# A nanobody interface, edit by edit

A methionine at the end of a helix, followed by a pair of loop valines, marks the site studied here. It belongs to a Eubacteriales protein annotated as a PTS HPr component phosphorylation site, and the binder was a nanobody (VHH).

Target sequence: MLKKTYLINLSNINDLQNFVNDLNNMVVSDVDAMVGRYTIDAKSVLGMMSICNKNITVGIHSCSSYDFQCFKNICEKYEVTE

Starting binder: QVQLQESGGGLVQAGGSLRLSCAASGSIFSTNNVGWYRQAPGKEREFVATISSGGSAVYADSVKGRFTISRDNAKNTVYLQMNSLKPEDTAVYYCAVIRLNYRAKTVEIYYWGQGTQVTVSS

Predicted structure:
Amino acid sequence: MLKKTYLINLSNINDLQNFVNDLNNMVVSDVDAMVGRYTIDAKSVLGMMSICNKNITVGIHSCSSYDFQCFKNICEKYEVTE
Amino acid sequence: QVQLQESGGGLVQAGGSLRLSCAASGSIFSTNNVGWYRQAPGKEREFVATISSGGSAVYADSVKGRFTISRDNAKNTVYLQMNSLKPEDTAVYYCAVIRLNYRAKTVEIYYWGQGTQVTVSS
């Protein structure tokens, strides 16, 4: 079950790679990336390469407060705000 | 045996700066995430910052924008630069080696340092 979601935009391949690498290096819980009706493993560079430069929703599954803090900080780097 | 040694603590006036260092034996920092935690009197130890083996950093909301964590793998040392210090930053600061257990989906502290006191006067 998703605990919290962020709307982000990874505007280029470098941002995408950094986002995926940060998740893999700092977050143990599963993270979903959602575009339209598709759900992608946010920790998979190959899966995420198809969604560069789009507004996407990412969500973390049930997690510790430490995991959530890491996820939040990583997402805020790319967060789309109104 | 891995030992962590913090240094750089002390007394400083509000608005001032301190730089904490955490040195370890061996290459433990090049392959592990490293964090700083703090404990004020009568409170639980709380998260301050962490840096991944690749150099990406995460901060608690209370210190974001004022503190910077960095690493120098050649010196096997992690730093915490603390700027714009406030009296509420007063605490014992601990360095910790963090291991991510992806199989169990848990975050583990492998080693704690001994702590260094930071006191911020008004």

All structures, and all gains or losses in binding, were computed rather than measured. Numbering runs sequentially along each chain, not by an antibody scheme. Each candidate was made by editing the best design so far, called the reference.

## 1. S52N and E108K

Judged against the reference, here the starting binder, S52N in CDR2 with E108K in CDR3 conferred diminished predicted binding. Neither design could be placed reliably on the target, so no contact explained the cost of this larger polar side chain and charge reversal. Both edits were dropped.

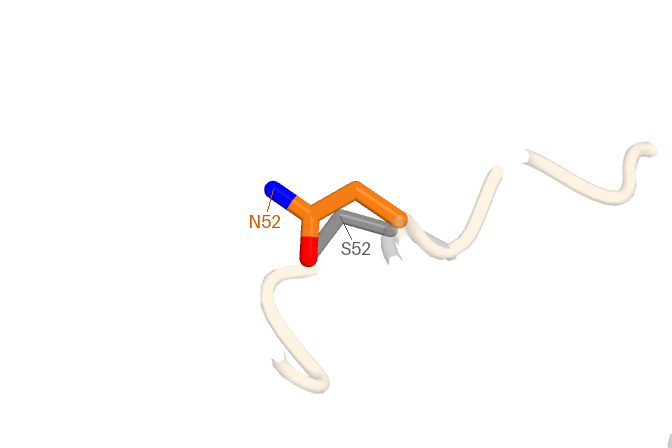
S52N, with the old binder laid onto the new pose, has no target residue near enough to draw; close-ups show old side chains in gray, new ones in orange and target residues in blue. Only one of the repeated predictions is pictured each time, with dashes for its possible hydrogen bonds; the discussion ignores those that don't recur across predictions.

## 2. V58T and Y59T

V58T and Y59T, when placed in the reference's CDR2, left predicted binding about where it was. The pose remained uncertain, so little could be learned about either threonine, and the starting binder stayed the reference.

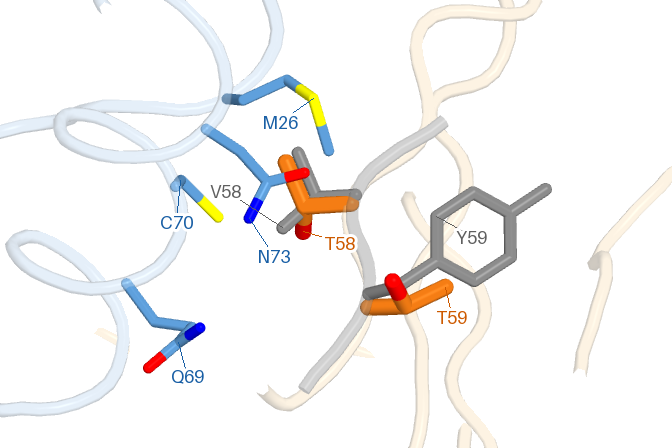
V58T and Y59T are shown with target Met26, Gln69, Cys70 and Asn73.

## 3. Y59P and Y102H

In terms of predicted binding, Y59P in CDR2 with Y102H in CDR3 was an improvement over the reference. A credible pose now emerged. The binder's His102 hydrogen-bonded to the backbone of target Asn24 and rested against Val28, while its Pro59 only grazed target Asn73.

Histidine offers a compact ring with hydrogen-bonding nitrogens, and proline restricts the backbone. Either might have helped, and both were carried forward.

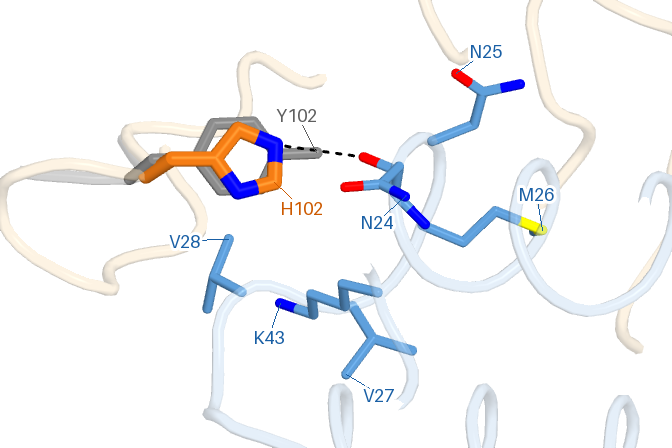
Y102H is shown with target residues Asn24 through Val28 and Lys43.

## 4. S56A and L100F

Carrying S56A in CDR2 and L100F in CDR3, the binder was predicted to bind far worse than the reference. Its Ser56 had hydrogen-bonded to target Asp22, and its Leu100 had lain against target Met26, Val27 and Val28. Alanine lacks the hydroxyl, and phenylalanine may have been too bulky for that patch. The pose became unreliable, and the pair was discarded.

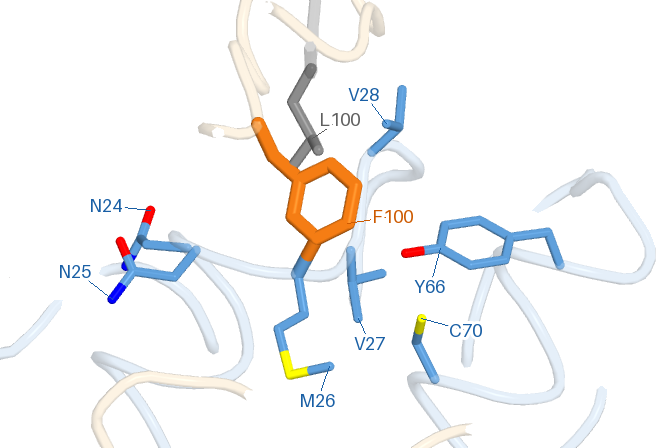
L100F is shown with target Met26, Val27, Val28 and Tyr66.

## 5. S56D and L100N

Judged against the reference, S56D with L100N greatly diminished predicted binding. Again no dependable pose remained. In the earlier arrangement, aspartate would have faced the like charge of target Asp22, and asparagine would have brought a polar amide to the greasy Met26–Val28 stretch. Both were plausible liabilities, and neither was kept.

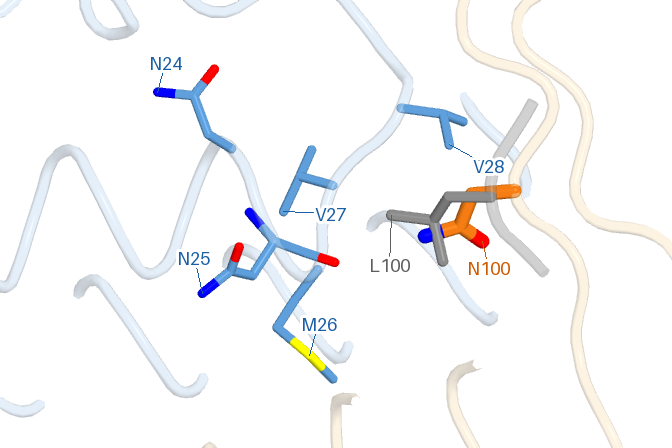
L100N is shown with target residues Asn24 through Val28.

## 6. V58L and L100G

V58L in CDR2 and L100G, when placed in the reference, shifted predicted binding very unfavorably. The binder's Val58 had nestled against target Met26, Cys70 and Asn73, where a longer leucine might not fit. Glycine removed the side chain at 100 altogether. The candidate had no trustworthy pose and was set aside.

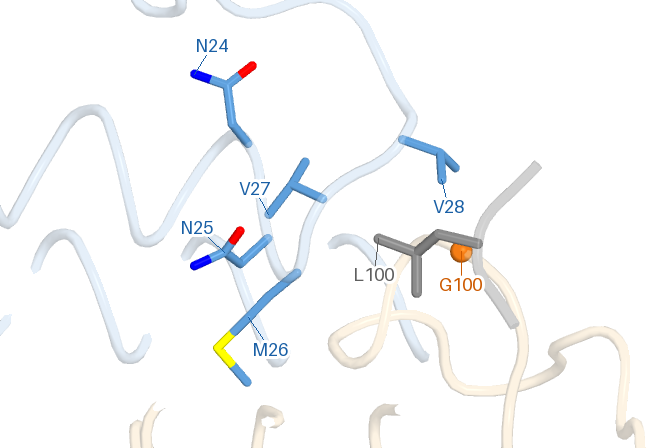
L100G, with the variant laid onto the earlier design's pose, is shown with target Asn24 through Val28.

## 7. G54N and S56T

In terms of predicted binding, the CDR2 edits G54N and S56T were a gain over the reference. The binder's Gly54 had made no lasting contact, whereas Asn54 brushed target Asp22 and Asn25. Thr56 preserved serine's hydrogen bond to Asp22 and added packing against Asp22 and Met26.

Threonine's hydroxyl and methyl seemed well matched to a place where an acid adjoins a methionine, although its share of the gain was not isolated. Both edits entered the reference.

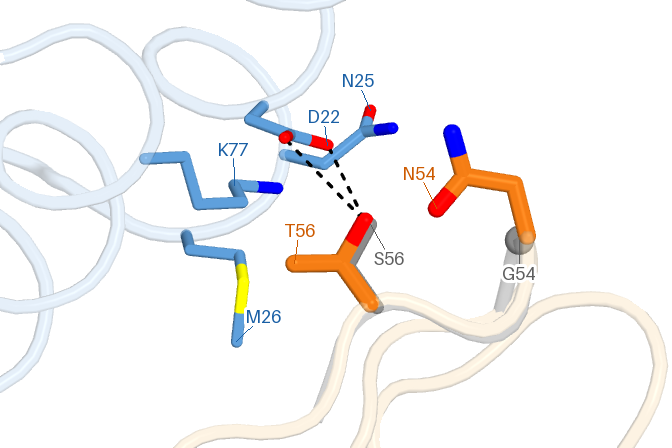
S56T and G54N are shown with target Asp22, Asn25, Met26 and Lys77.

## 8. V34M and S52A

Carrying V34M in CDR1 and S52A in CDR2, the binder was expected to bind better than the reference. Position 34 made no steady target contact in either form. Ala52 lay against target Met26 as serine had, and the binder's Asn54 gained a hydrogen bond to target Asp22. Shedding a hydroxyl beside methionine may have helped, but so may an indirect effect of the binder's Met34. Both were retained.

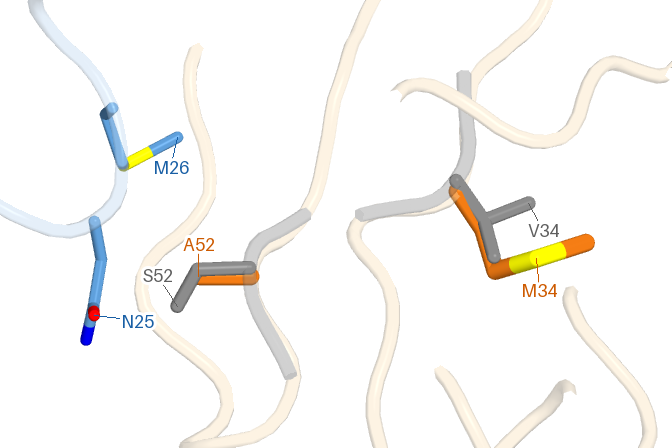
S52A and V34M are shown with target Asn25 and Met26.

## 9. A52N and P59Y

Judged against the reference, A52N with P59Y, both in CDR2, sharply reduced predicted binding. The binder's Asn52 still touched target Met26 and added a hydrogen bond to Asp22, while Tyr59, like proline, skimmed target Gln69 and Asn73. However, the binder lost the hydrogen bonds from its Asn54 to Asp22 and from its Asp61 backbone to Gln69. A new bond can thus accompany a net loss, and the pair was dropped.

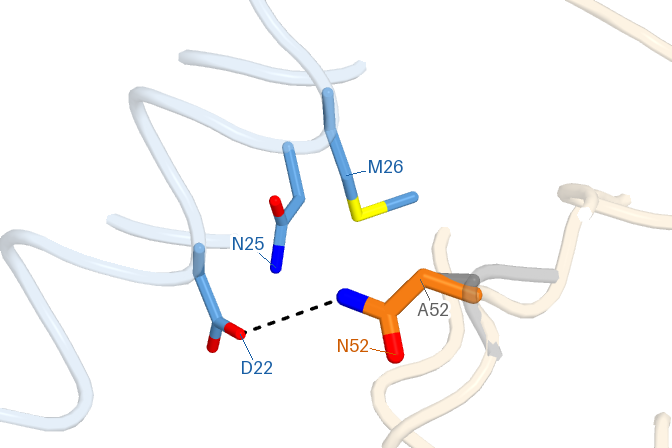
A52N is shown with target Asp22, Asn25 and Met26.

## 10. P59Q and L100V

P59Q and L100V, when placed in the reference, shifted predicted binding strongly for the worse. The binder's Gln59 kept only a faint contact with target Asn73. Its Val100 reached target Met26 and Val28 but missed Val27, suggesting that a hydrophobic side chain here also needed length. The reference was unchanged.

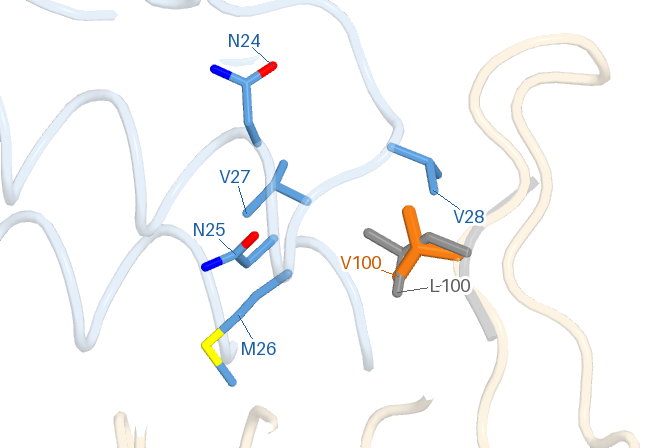
L100V is shown with target residues Asn24 through Val28.

## 11. P59L and V107N

In terms of predicted binding, P59L with V107N in CDR3 was a large step backward. The binder's Asn107 kept valine's contacts with target Val28 and Tyr66 and added a hydrogen bond to Asp67, while its Leu59 just grazed target Asn73.

As in candidate 9, the Asn54–Asp22 and Asp61–Gln69 hydrogen bonds from binder to target disappeared. Both candidates had replaced Pro59, hinting at a role in backbone shape, though candidate 10 showed no such losses. Neither edit was kept.

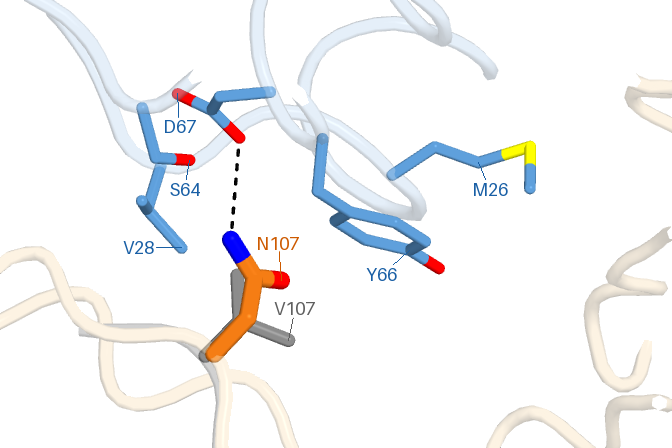
V107N is shown with target Val28, Tyr66 and Asp67.

## 12. T31I and Y110D

Carrying T31I in CDR1 and Y110D in CDR3, the binder was predicted to bind better than the reference. Neither position touched the target steadily before or after, so the contacts did not explain the gain. An effect on loop conformation was possible. This candidate became the reference.

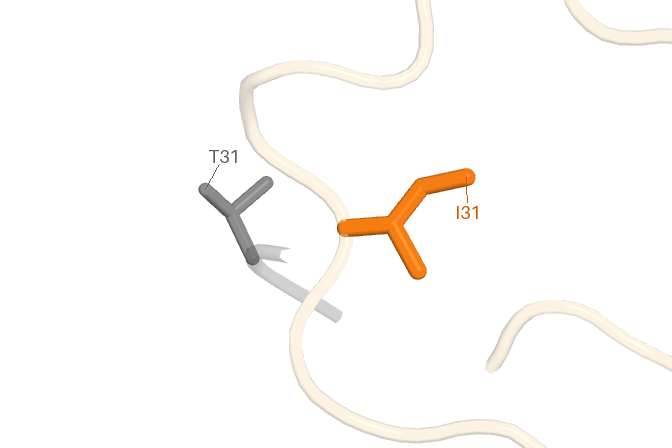
T31I is shown, with no target residue close enough to draw.

## 13. L100P and V107H

Judged against the reference, the CDR3 edits L100P and V107H conferred much weaker predicted binding. The binder's His107 still met target Val28 and Tyr66, but Pro100 gave up the Met26–Val28 patch for a glancing contact with target Asn25. The binder's Asp61 also stopped packing against target Gln69. The uncovered patch was a likely cost, and both edits were discarded.

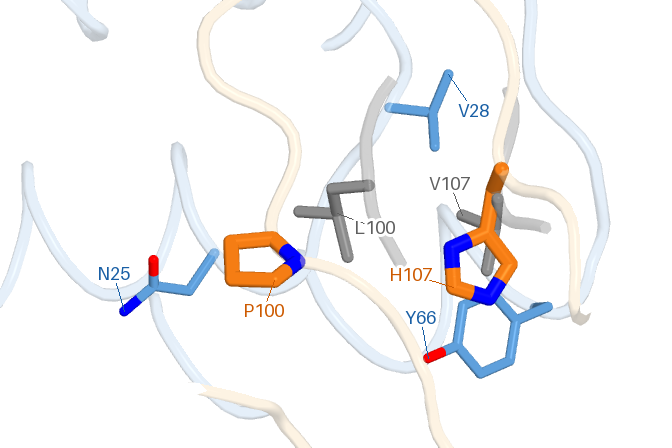
L100P and V107H, with the old binder laid onto the new pose, are shown with target Asn25, Val28 and Tyr66.

## 14. T50V and L100W

T50V in CDR2 and L100W, when placed in the reference, caused a steep fall in predicted binding. The binder's Thr50 had both hydrogen-bonded to and packed against target Tyr66. Valine has a similar shape but no hydroxyl, and tryptophan may have overfilled leucine's place. No convincing pose survived, and the reference stood.

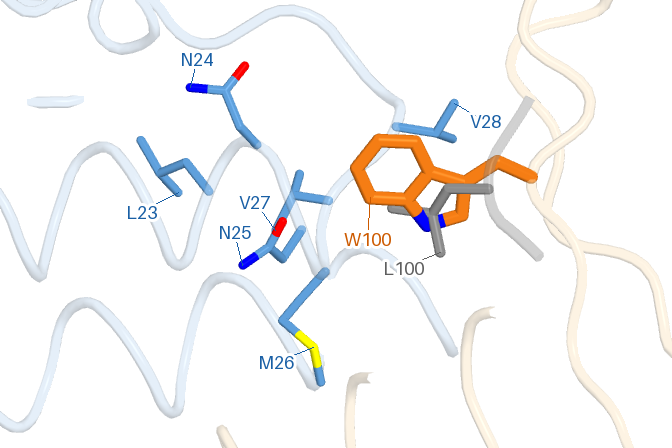
L100W is shown with target residues Leu23 through Val28.

## 15. N54H and L100M

In terms of predicted binding, N54H with L100M was a step backward from the reference. The binder's His54 kept the hydrogen bond to target Asp22 and added bonding and packing with Asn25. Its Met100 covered target Met26, Val27 and Val28, as leucine had. These contacts did not account for the decline, although the preserved coverage may explain why it was milder than with other replacements at 100. The pair was dropped.

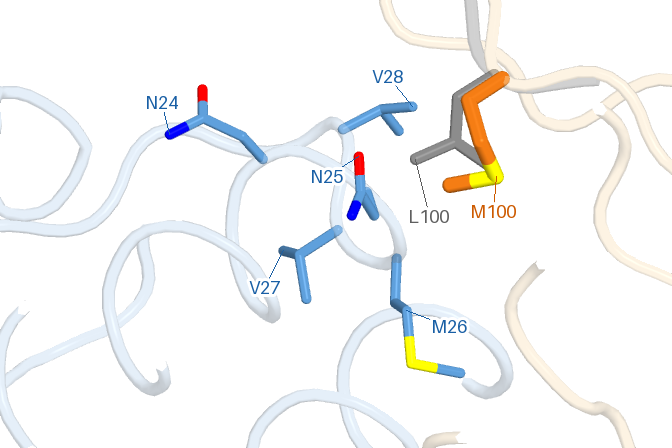
L100M is shown with target residues Asn24 through Val28.

## 16. T56V and L100A

Carrying T56V and L100A, the binder was expected to bind far worse than the reference. Its Val56 still touched target Met26 but, lacking a hydroxyl, lost the bond to Asp22. Its short Ala100 only skimmed target Asn25 and Val28. In the framework, Asp61 lost its packing against target Gln69, and Lys64 its hydrogen bond to target Asn73. Neither edit was retained.

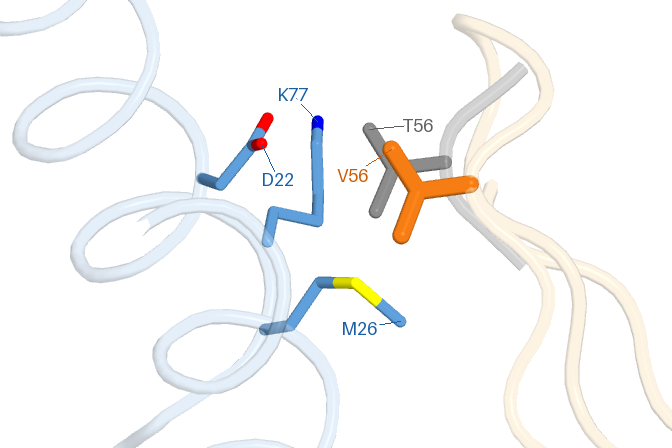
T56V is shown with target Asp22, Met26 and Lys77.

## 17. T56K and N101M

Judged against the reference, T56K with N101M in CDR3 diminished predicted binding. The binder's Lys56 lay against target Asp22 and Met26 but, despite its positive charge, hydrogen-bonded to Asn73 instead of the acid. Position 101 remained marginal to target Val28.

The binder's Ile98 gained contact with target Tyr66, but Asn54 lost its bond to Asp22, and the same framework contacts vanished as in candidate 16. Lysine may have been too long to stand in for threonine, and both edits were dropped.

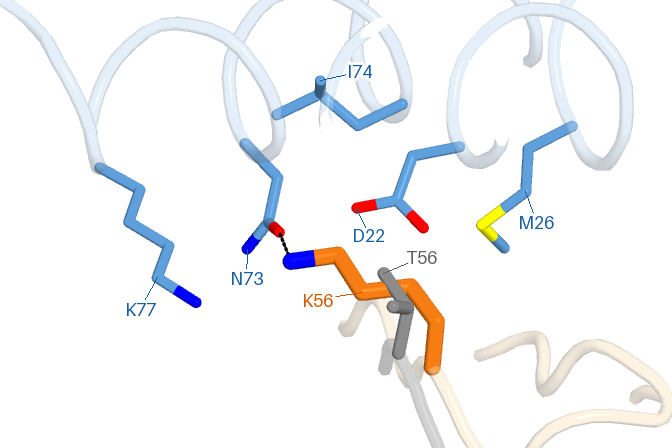
T56K is shown with target Asp22, Met26, Asn73 and Lys77.

## 18. A52G and V107T

A52G and V107T, when placed in the reference, shifted predicted binding unfavorably. The binder's Gly52 only brushed target Asn25 and Met26, and its Thr107 kept Tyr66 but lost Val28. Binder Ser53 and Asn54 gained contacts with target Asn25, and Ile98 with Tyr66, while Asp61 parted from target Gln69 and Leu100 from Val27. The new contacts apparently could not offset those lost, and the reference stayed.

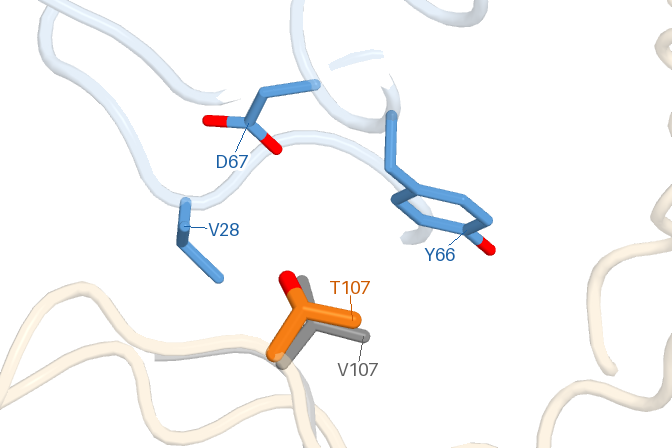
V107T is shown with target Val28, Tyr66 and Asp67.

## What this target wants

Candidate 12 was the best overall, with a confidently modelled interface and far better predicted binding than the start. It carried T31I, V34M, S52A, G54N, S56T, Y59P, Y102H and Y110D.

Final binder: QVQLQESGGGLVQAGGSLRLSCAASGSIFSINNMGWYRQAPGKEREFVATIASNGTAVPADSVKGRFTISRDNAKNTVYLQMNSLKPEDTAVYYCAVIRLNHRAKTVEIDYWGQGTQVTVSS

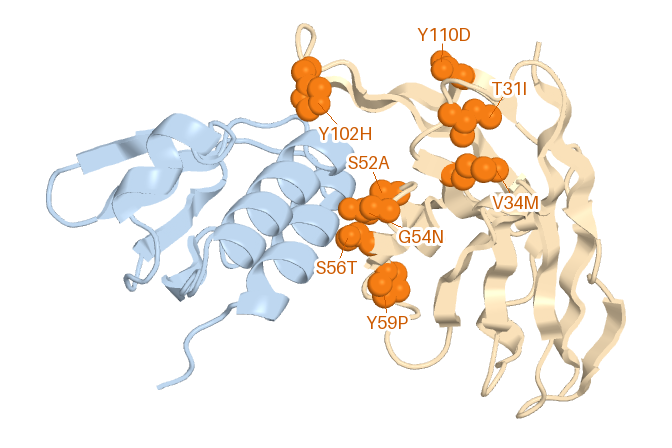
The final complex shows the target in pale blue and the binder in pale orange, with side chains that differ from the start as orange spheres.

Because edits came in pairs, preferences at single positions remain inferences. The predictions favored modest nonpolar side chains on the target's hydrophobic surface: binder Leu100 across Met26, Val27 and Val28, Ala52 and Val58 against Met26, and Val107 against Val28 and Tyr66.

Around these, they favored neutral hydrogen-bonding groups: binder Asn54 and Thr56 for target Asp22, Thr50 for Tyr66, His102 for the Asn24 backbone, and Asn32 and Asn33 for Asn25. Binder Asp61, Lys64 and Lys105 formed salt bridges with target Lys72, Glu76 and Asp30, and framework Phe47 rested on Tyr66 and Gln69, though none of these four was edited.

The predictions argued against aromatic, short or polar replacements for Leu100, removing the hydroxyl at 50 or 56, putting polar groups at 107, and replacing Pro59. They gave no reward for an added hydrogen bond when established contacts were lost along the way.